# Designing a nanobody against an I78 family peptidase inhibitor

The target, an I78 family peptidase inhibitor from Sphingomonas: MKAGSIAVTLAAMALAGCATMTEAPPTGPCRVTQAMHQRYAGATFRERLRRTIQRDANAPVARILRDGVPATMDFRPERIDIHLDDGGRIDGLRCG

The starting nanobody, numbered sequentially rather than by an antibody scheme: QVQLVESGGGLVQAGDSLRLSCAASGLTVSTYTLGWFRQAPGREREFVASIYASGITRYGTDSVKGRFAISRDNAKNTMYLQMNSLKPEDTAVYYCAAKEFGNFGGKYDYWGQGTQVTVSS

Predicted starting complex, target first:
């Protein structure tokens, strides 16, 4: 009885450790932190980076914005707005 | 109350160097996007250089890139523009500006009053 209980406990702890490697999808609401400003400001935007930004912001929806390109004026609390400069670098992050 | 105060402008000869300073109060320069703009008489204000919170820099034109260098000193809460190999066409009022990372586009929230740079031939 003791050996079986110990083996089950060790296996459960090992599986729990491995399970923490799976990425949880963002659920909202969106939040933007100062650490995100330090990490992303001026970085060249790429589609992989969009998913990373969404995870950091806890934002299930992302919108790419550029000056001179029309966008809706609505506010969505689960959306991260990623603004790009004319060189394709991130120059703003904001929820909505 | 945010204030940006430029200094270091003046009259110089072509080929000279000049360093502009922008001392900030009411904001922390390391957390803002900072920029230098210039306006010559009869012309639209033009972008010169910016430095992001990340430390990444950007320059407005190829003729400025390689002659001008933007930098900041977080301990002094000050941004700089080192201007080398100055030309008469660099003559303008130079403005420092700052925006929060959440403000979109090229619109800066805070502006200094400007410092005159005059380059004689």
């Amino acid at each position: 009885m003791k050996a079986g209980s110990i083996a089950v406990t060790l296996a459960a702890m090992a599986l729990a450790g491995c399970a923490t490697m799976t990425e949880a999808p963002p659920t909202g609401p969106c939040r933007v932190t100062q650490a995100m400003h330090q990490r992303y400001a001026g970085a060249t935007f790429r589609e992989r980076l969009r998913r990373t930004i969404q995870r950091d912001a806890n934002a299930p929806v992302a919108r790419i914005l550029r000056d001179g390109v029309p966008a809706t004026m609505d506010f969505r609390p689960e959306r991260i707005d990623i603004h790009l400069d004319d060189g394709g670098r991130i120059d703003g992050l904001r929820c909505g | 109350q945010v204030q940006l105060v430029e200094s270091g402008g003046g009259l110089v000869q072509a080929g000279d160097s000049l360093r502009l300073s922008c001392a900030a109060s009411g904001l922390t320069v390391s957390t803002y996007t900072l920029g230098w703009f210039r306006q010559a008489p009869g012309r639209e204000r033009e972008f010169v250089a910016s430095i992001y919170a990340s430390g990444i820099t950007r320059y407005g034109t190829d003729s400025v890139k390689g002659r001008f260098a933007i930098s900041r000193d977080n301990a002094k809460n000050t941004m700089y523009l080192q201007m080398n190999s100055l030309k008469p066409e660099d003559t303008a009022v130079y403005y420092c500006a700052a925006k929060e990372f959440g403000n979109f586009g090229g619109k800066y929230d805070y502006w200094g009053q400007g410092t005159q740079v005059t380059v004689s031939s």

Nothing here was tested at the bench; all structures and effects on binding are computed predictions.

## CDR2 and CDR3 across the target's helix and strands

Q: If we swap in Y52W/S54R, both in CDR2, is the binder predicted to hold the target any differently?

A: Yes, it loses much of its predicted hold. Binder Y52 lay against target A41, G42 and D91 and hydrogen-bonded to D85, while S54 bonded to the backbone of target A41. The mutant cannot be placed reliably. Tryptophan lacks the hydroxyl and arginine is far longer than serine, so either could be responsible.

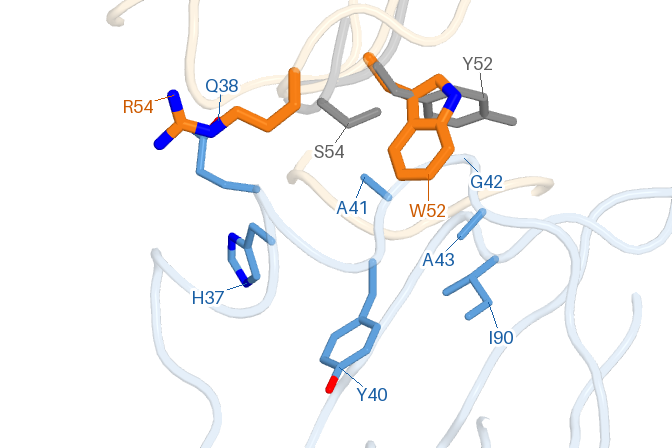
Y52W/S54R overlaid on the earlier pose near target A41 and G42, with old side chains gray, new ones orange and target residues blue. In every panel, a dashed line is a polar contact in that particular model; the text goes by what most predictions agree on, which may be fewer bonds.

Q: If we introduce F104I/G105S in CDR3, should we expect an improvement?

A: Yes, an improvement is expected, and this mutant becomes the incumbent. Binder I104 keeps the phenylalanine's contacts with target L65, D81 and G92 through R94, giving up H83. S105 loses the glycine's backbone hydrogen bond to target H83, but binder K99 gains one to the backbone of target D91. A compact hydrophobic group may suit these strands, though neither swap is tested alone.

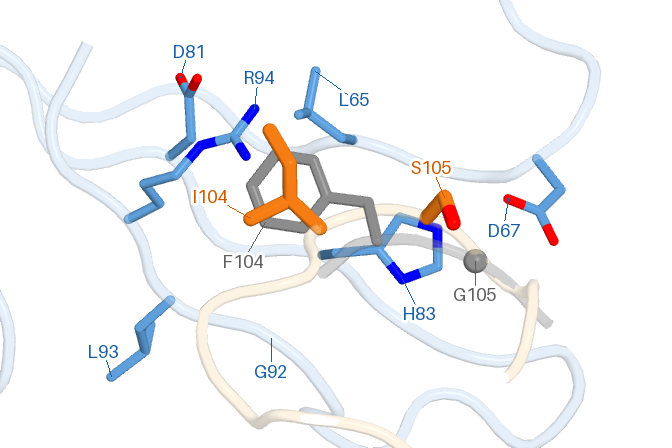
F104I/G105S with target L65, D81, H83 and L93.

Q: Is the CDR2 mutant S54N predicted to bind more tightly than the incumbent?

A: No, less tightly in the model. Asparagine keeps the serine's hydrogen bond to the backbone of target A41. Elsewhere, binder R58 gains a salt bridge to target D86, and binder K99 loses its backbone bond to target D91. The larger side chain may nudge the binder, but the contacts give no clear explanation.

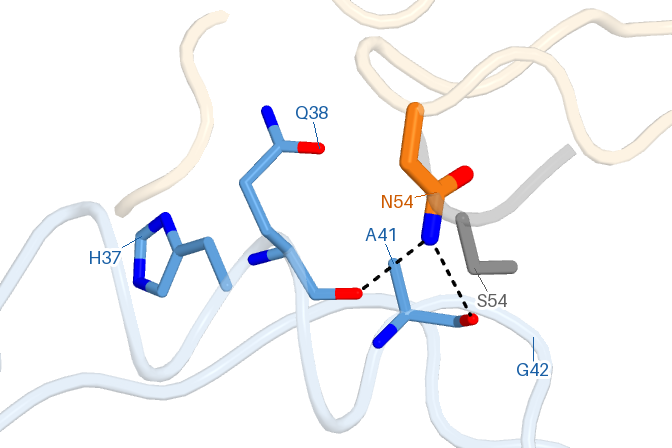
S54N beside target A41 and G42.

Q: Would you expect A53L/F101P, in CDR2 and CDR3, to loosen the binder's hold?

A: No, the predicted hold tightens greatly, and both swaps join the incumbent. Binder A53 only grazed target H37, Q38 and A41, whereas leucine rests against all three. P101 sheds most of the phenylalanine's broad contacts, keeping target H37 and the backbone hydrogen bond with L93. Both old F101 and new L53 reach target H37 and A41, so one loop may be taking over space from the other.

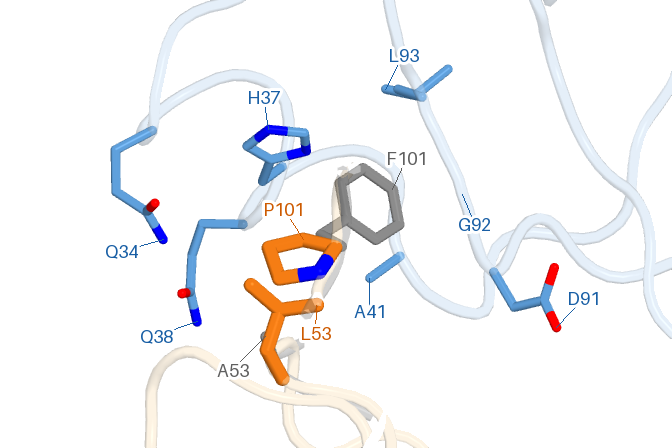
A53L/F101P around target H37, Q38, A41 and L93.

Q: Does the CDR3 mutant K99A gain or lose predicted affinity against the incumbent?

A: It loses a great deal of predicted affinity. Binder K99 lay against target D91 and formed a salt bridge with it. Alanine has neither the reach nor the charge, and no dependable pose emerges, suggesting that this pair anchors CDR3.

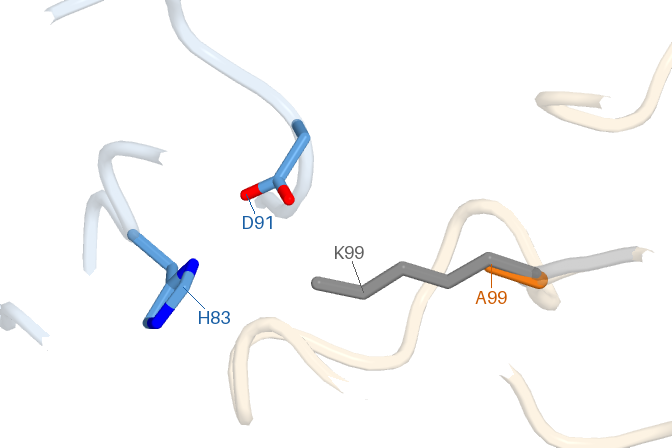
K99A overlaid on the earlier pose near target H83 and D91.

Q: In which direction would you predict L53F/R58S, both in CDR2, to shift affinity?

A: Downward; affinity likely drops sharply. Binder L53 fitted against target H37, Q38 and A41, and R58 formed a salt bridge with target D85. The model finds no convincing placement for the mutant. Phenylalanine may crowd the helix and serine cannot replace the charge, but the two effects cannot be separated.

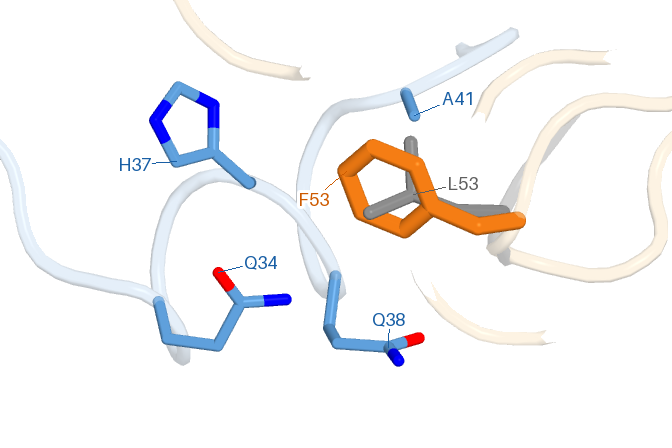
L53F beside target H37, Q38 and A41.

## CDR3 along the target's strands

Q: If we swap in G106P, does the modelled hold change?

A: Yes, the modelled hold weakens greatly. The backbone of binder G106 hydrogen-bonded to target D67 and H83, while proline makes no lasting contact. Proline has no backbone NH to donate and cannot adopt many of glycine's angles, either of which could undo those bonds.

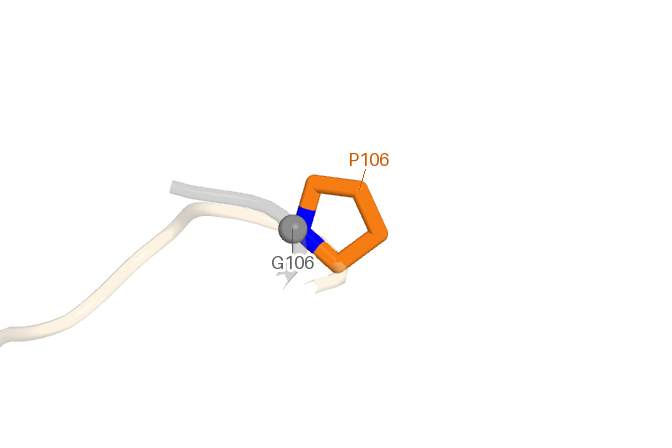
G106P, with the old binder overlaid on the new pose and no target residue close enough to draw.

Q: If we introduce N103Y, should we expect the binder to improve?

A: No, expect a decline. Tyrosine, like the asparagine before it, only brushes target D91 and G92. Binder K99 regains its backbone bond to target D91, but I104 loses contact with target L93. The ring finds no new surface and may disturb its neighbour.

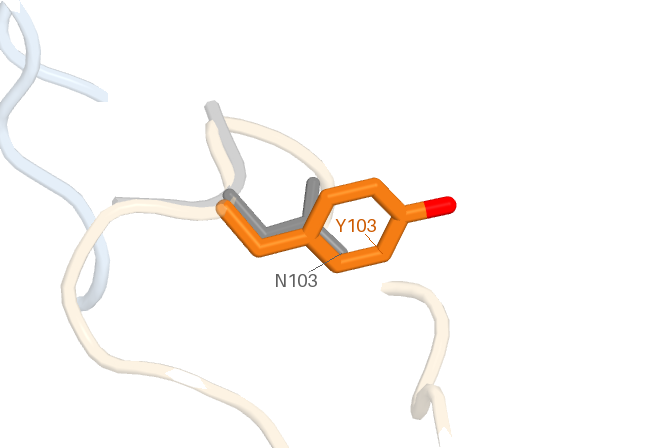
N103Y, with no target residue close enough to draw.

Q: Is K99H predicted to bind more tightly than the incumbent?

A: No, far less tightly by prediction. The lysine's salt bridge to target D91 is again removed, and the pose becomes uncertain. Histidine is shorter and mostly uncharged at neutral pH. Taken with K99A, this suggests the position needs a long, positive side chain.

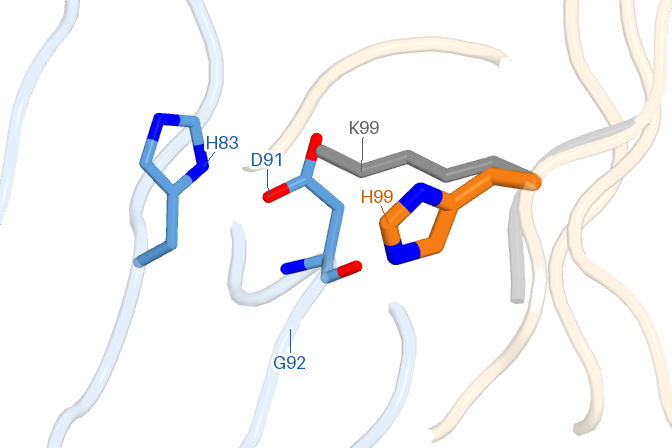
K99H overlaid on the earlier pose near target H83, D91 and G92.

## CDR2 around target A41 and D85

Q: Would you expect L53N/R58Q to loosen the hold?

A: Yes, the predicted hold loosens markedly, with no trustworthy pose. Asparagine puts a polar amide where binder L53 met target H37, Q38 and A41. Glutamine can hydrogen-bond, but cannot reproduce the salt bridge from binder R58 to target D85. Either loss might be enough.

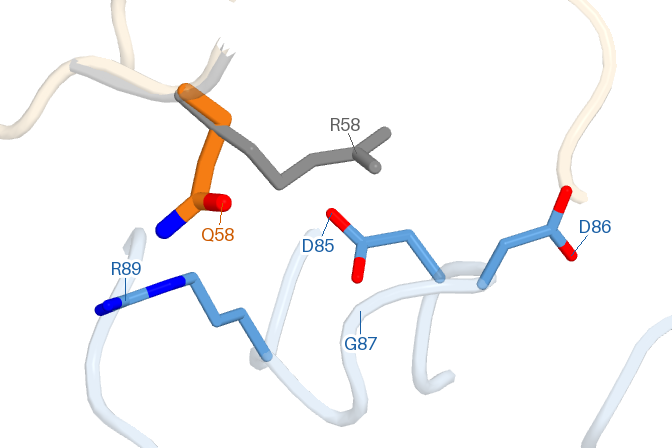
R58Q overlaid on the earlier pose near target D85, D86 and R89.

Q: Does Y52G gain or lose computed affinity?

A: It loses computed affinity heavily. Binder Y52 spanned target A41, G42 and R89, with a hydrogen bond to D85. Glycine removes both ring and hydroxyl, and the binder no longer docks convincingly. This lone swap shows that the model depends on the tyrosine, though not which of its features matters more.

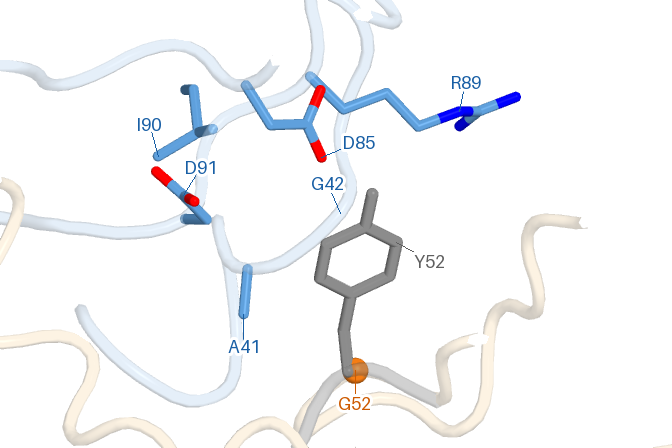
Y52G overlaid on the earlier pose near target A41, G42, D85 and R89.

## The loops around target H37, Q38 and L93

Q: Which way would you predict P101I/G102L, in CDR3, to shift affinity?

A: Downward; affinity likely falls a long way. Binder I101 touches target G92 but loses the proline's contact with H37 and backbone bond with L93. L102 reaches target R94, which glycine only skimmed. Meanwhile binder L53 leaves target Q38 and A41, suggesting that the added bulk shifts the whole binder.

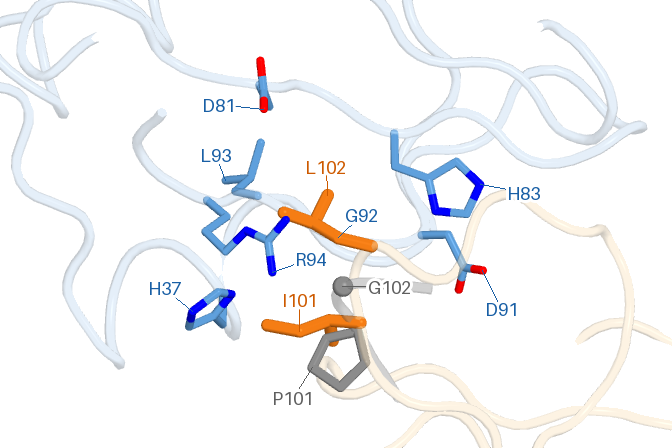
P101I/G102L near target H37, G92, L93 and R94, with the old binder overlaid on the new pose.

Q: If we swap in L53P/P101F, is the hold predicted to differ?

A: Yes, a much weaker hold is predicted. Binder F101 recovers broad contact with target H37, A41 and I90 through L93, and keeps the backbone bond. P53, however, touches only target A41, losing H37 and Q38. The restored ring apparently cannot make up for the leucine, although proline may also distort CDR2.

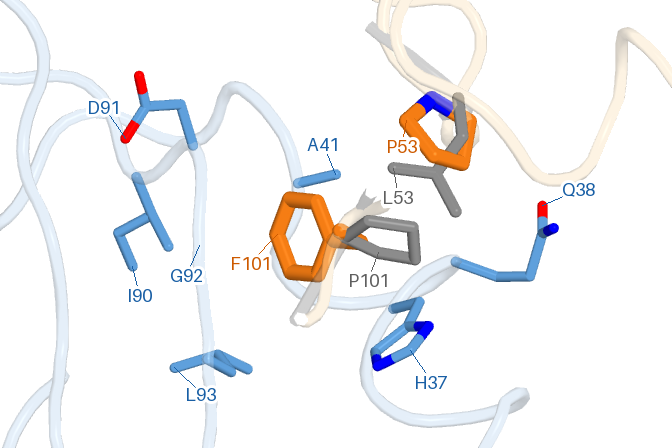
L53P/P101F around target H37, Q38, A41 and L93.

Q: If we introduce P101S, should we expect an improvement?

A: No, expect no meaningful change, so the incumbent keeps its proline. Binder S101 makes the same contact with target H37 and the same backbone bond with L93. Proline's rigidity therefore seems dispensable, and a small side chain that preserves this bond may be enough.

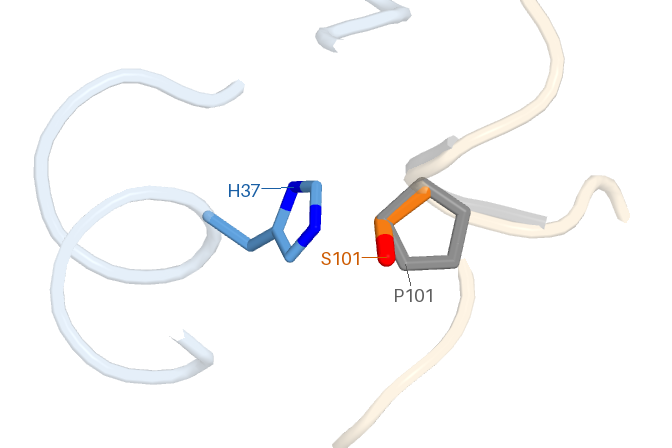
P101S beside target H37.

Q: Is S30T/S105A, in CDR1 and CDR3, predicted to bind more tightly than the incumbent?

A: No, the model has it binding far less tightly. Both positions were only lightly engaged; now binder T30 makes a backbone hydrogen bond to target Q38, and A105 presses on target H83, D85 and D91. Other polar contacts appear too, but binder I104 loses target L65, D81 and L93. The gains seem not to repay unseating that isoleucine.

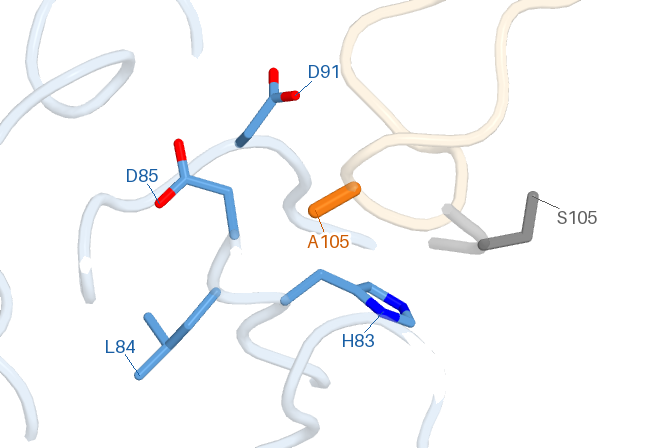
S105A near target H83, D85 and D91, with the old binder overlaid on the new pose.

Q: Would you expect S30L/P101T to loosen the hold?

A: Yes, the expected hold is much looser, and no credible pose is found. Binder S30 had only glanced off target Q38, while P101 touched target H37 and bonded with L93. Threonine branches next to the backbone, like the isoleucine tried at 101, and may fit poorly there. The bulkier leucine in CDR1 could equally be the cause.

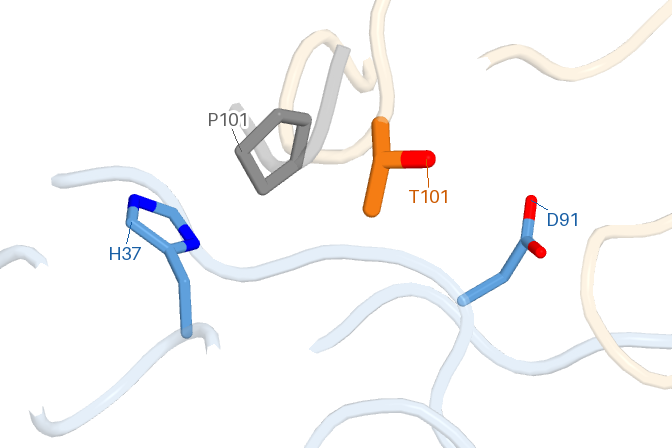
P101T near target H37 and D91.

Q: Does the CDR3 mutant G102T gain or lose predicted affinity?

A: It gains predicted affinity and becomes the incumbent. Binder T102 makes only faint contact with target H37, L93 and R94, just as glycine did, so the contacts do not explain the gain. Threonine may limit the loop's flexibility while adding only modest bulk.

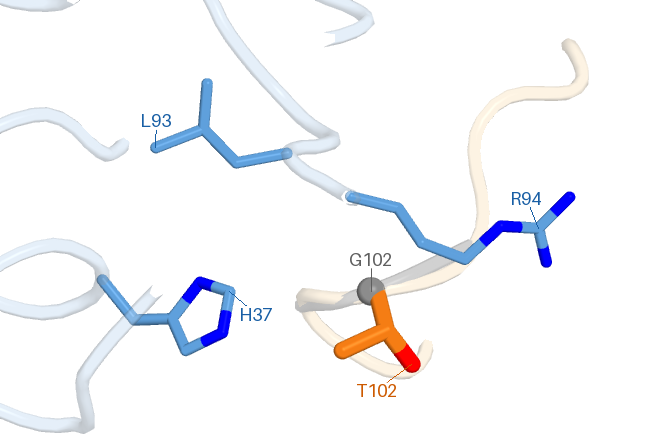
G102T near target H37, L93 and R94.

## The CDR2 side chains facing target D85

Q: In which direction would you predict Y52T/R58I to shift affinity?

A: Downward; a steep drop is likely. Binder Y52 covered target A41, G42, R89 and D91, and both it and R58 engaged target D85. Threonine is probably too short to reach that aspartate, and isoleucine has no charge to offer it. The mutant has no reliable pose, consistent with Y52G.

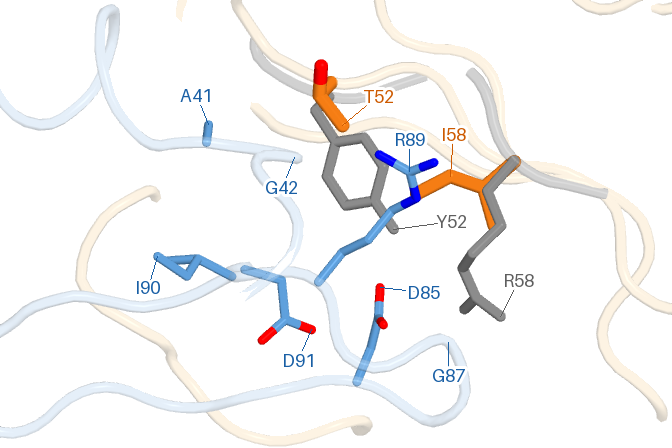
Y52T/R58I overlaid on the earlier pose near target A41, G42, D85 and R89.

## What this target wants from a binder

The best design carries A53L/F101P/G102T/F104I/G105S. It is predicted to bind far better than the starting nanobody, with a confidently modelled interface.

Its sequence: QVQLVESGGGLVQAGDSLRLSCAASGLTVSTYTLGWFRQAPGREREFVASIYLSGITRYGTDSVKGRFAISRDNAKNTMYLQMNSLKPEDTAVYYCAAKEPTNISGKYDYWGQGTQVTVSS

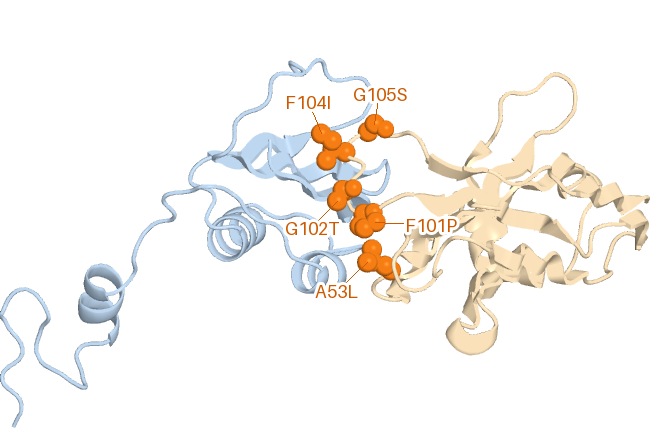
The whole final complex, with the target pale blue, the binder pale orange and the changed side chains as orange spheres.

The predictions favor a binder that answers the target's aspartates: K99 paired with target D91, and Y52 and R58 directed at target D85. Single swaps support the lysine and the tyrosine. Every mutant lacking R58 also fared much worse, but each carried a second swap.

They also favor medium-sized hydrophobic side chains at two places: binder L53 against target H37, Q38 and A41, and binder I104 against target L65, D81 and L93. Each arrived with a partner swap, so its own share of the gain is inferred.

Elsewhere, the model prefers small residues and preserved backbone bonds. Serine at binder 54 bonds to target A41, proline or serine at 101 pairs with target L93, and glycine at 106 bonds to target D67. Threonine does better than glycine at binder 102.

The predictions argue against removing the charge at binder 99, stripping the ring from 52, placing proline at 106, or enlarging 54 and 103. They also warn against judging by new contacts alone, since extra ones did not rescue mutants that pulled binder L53 or I104 away from the target.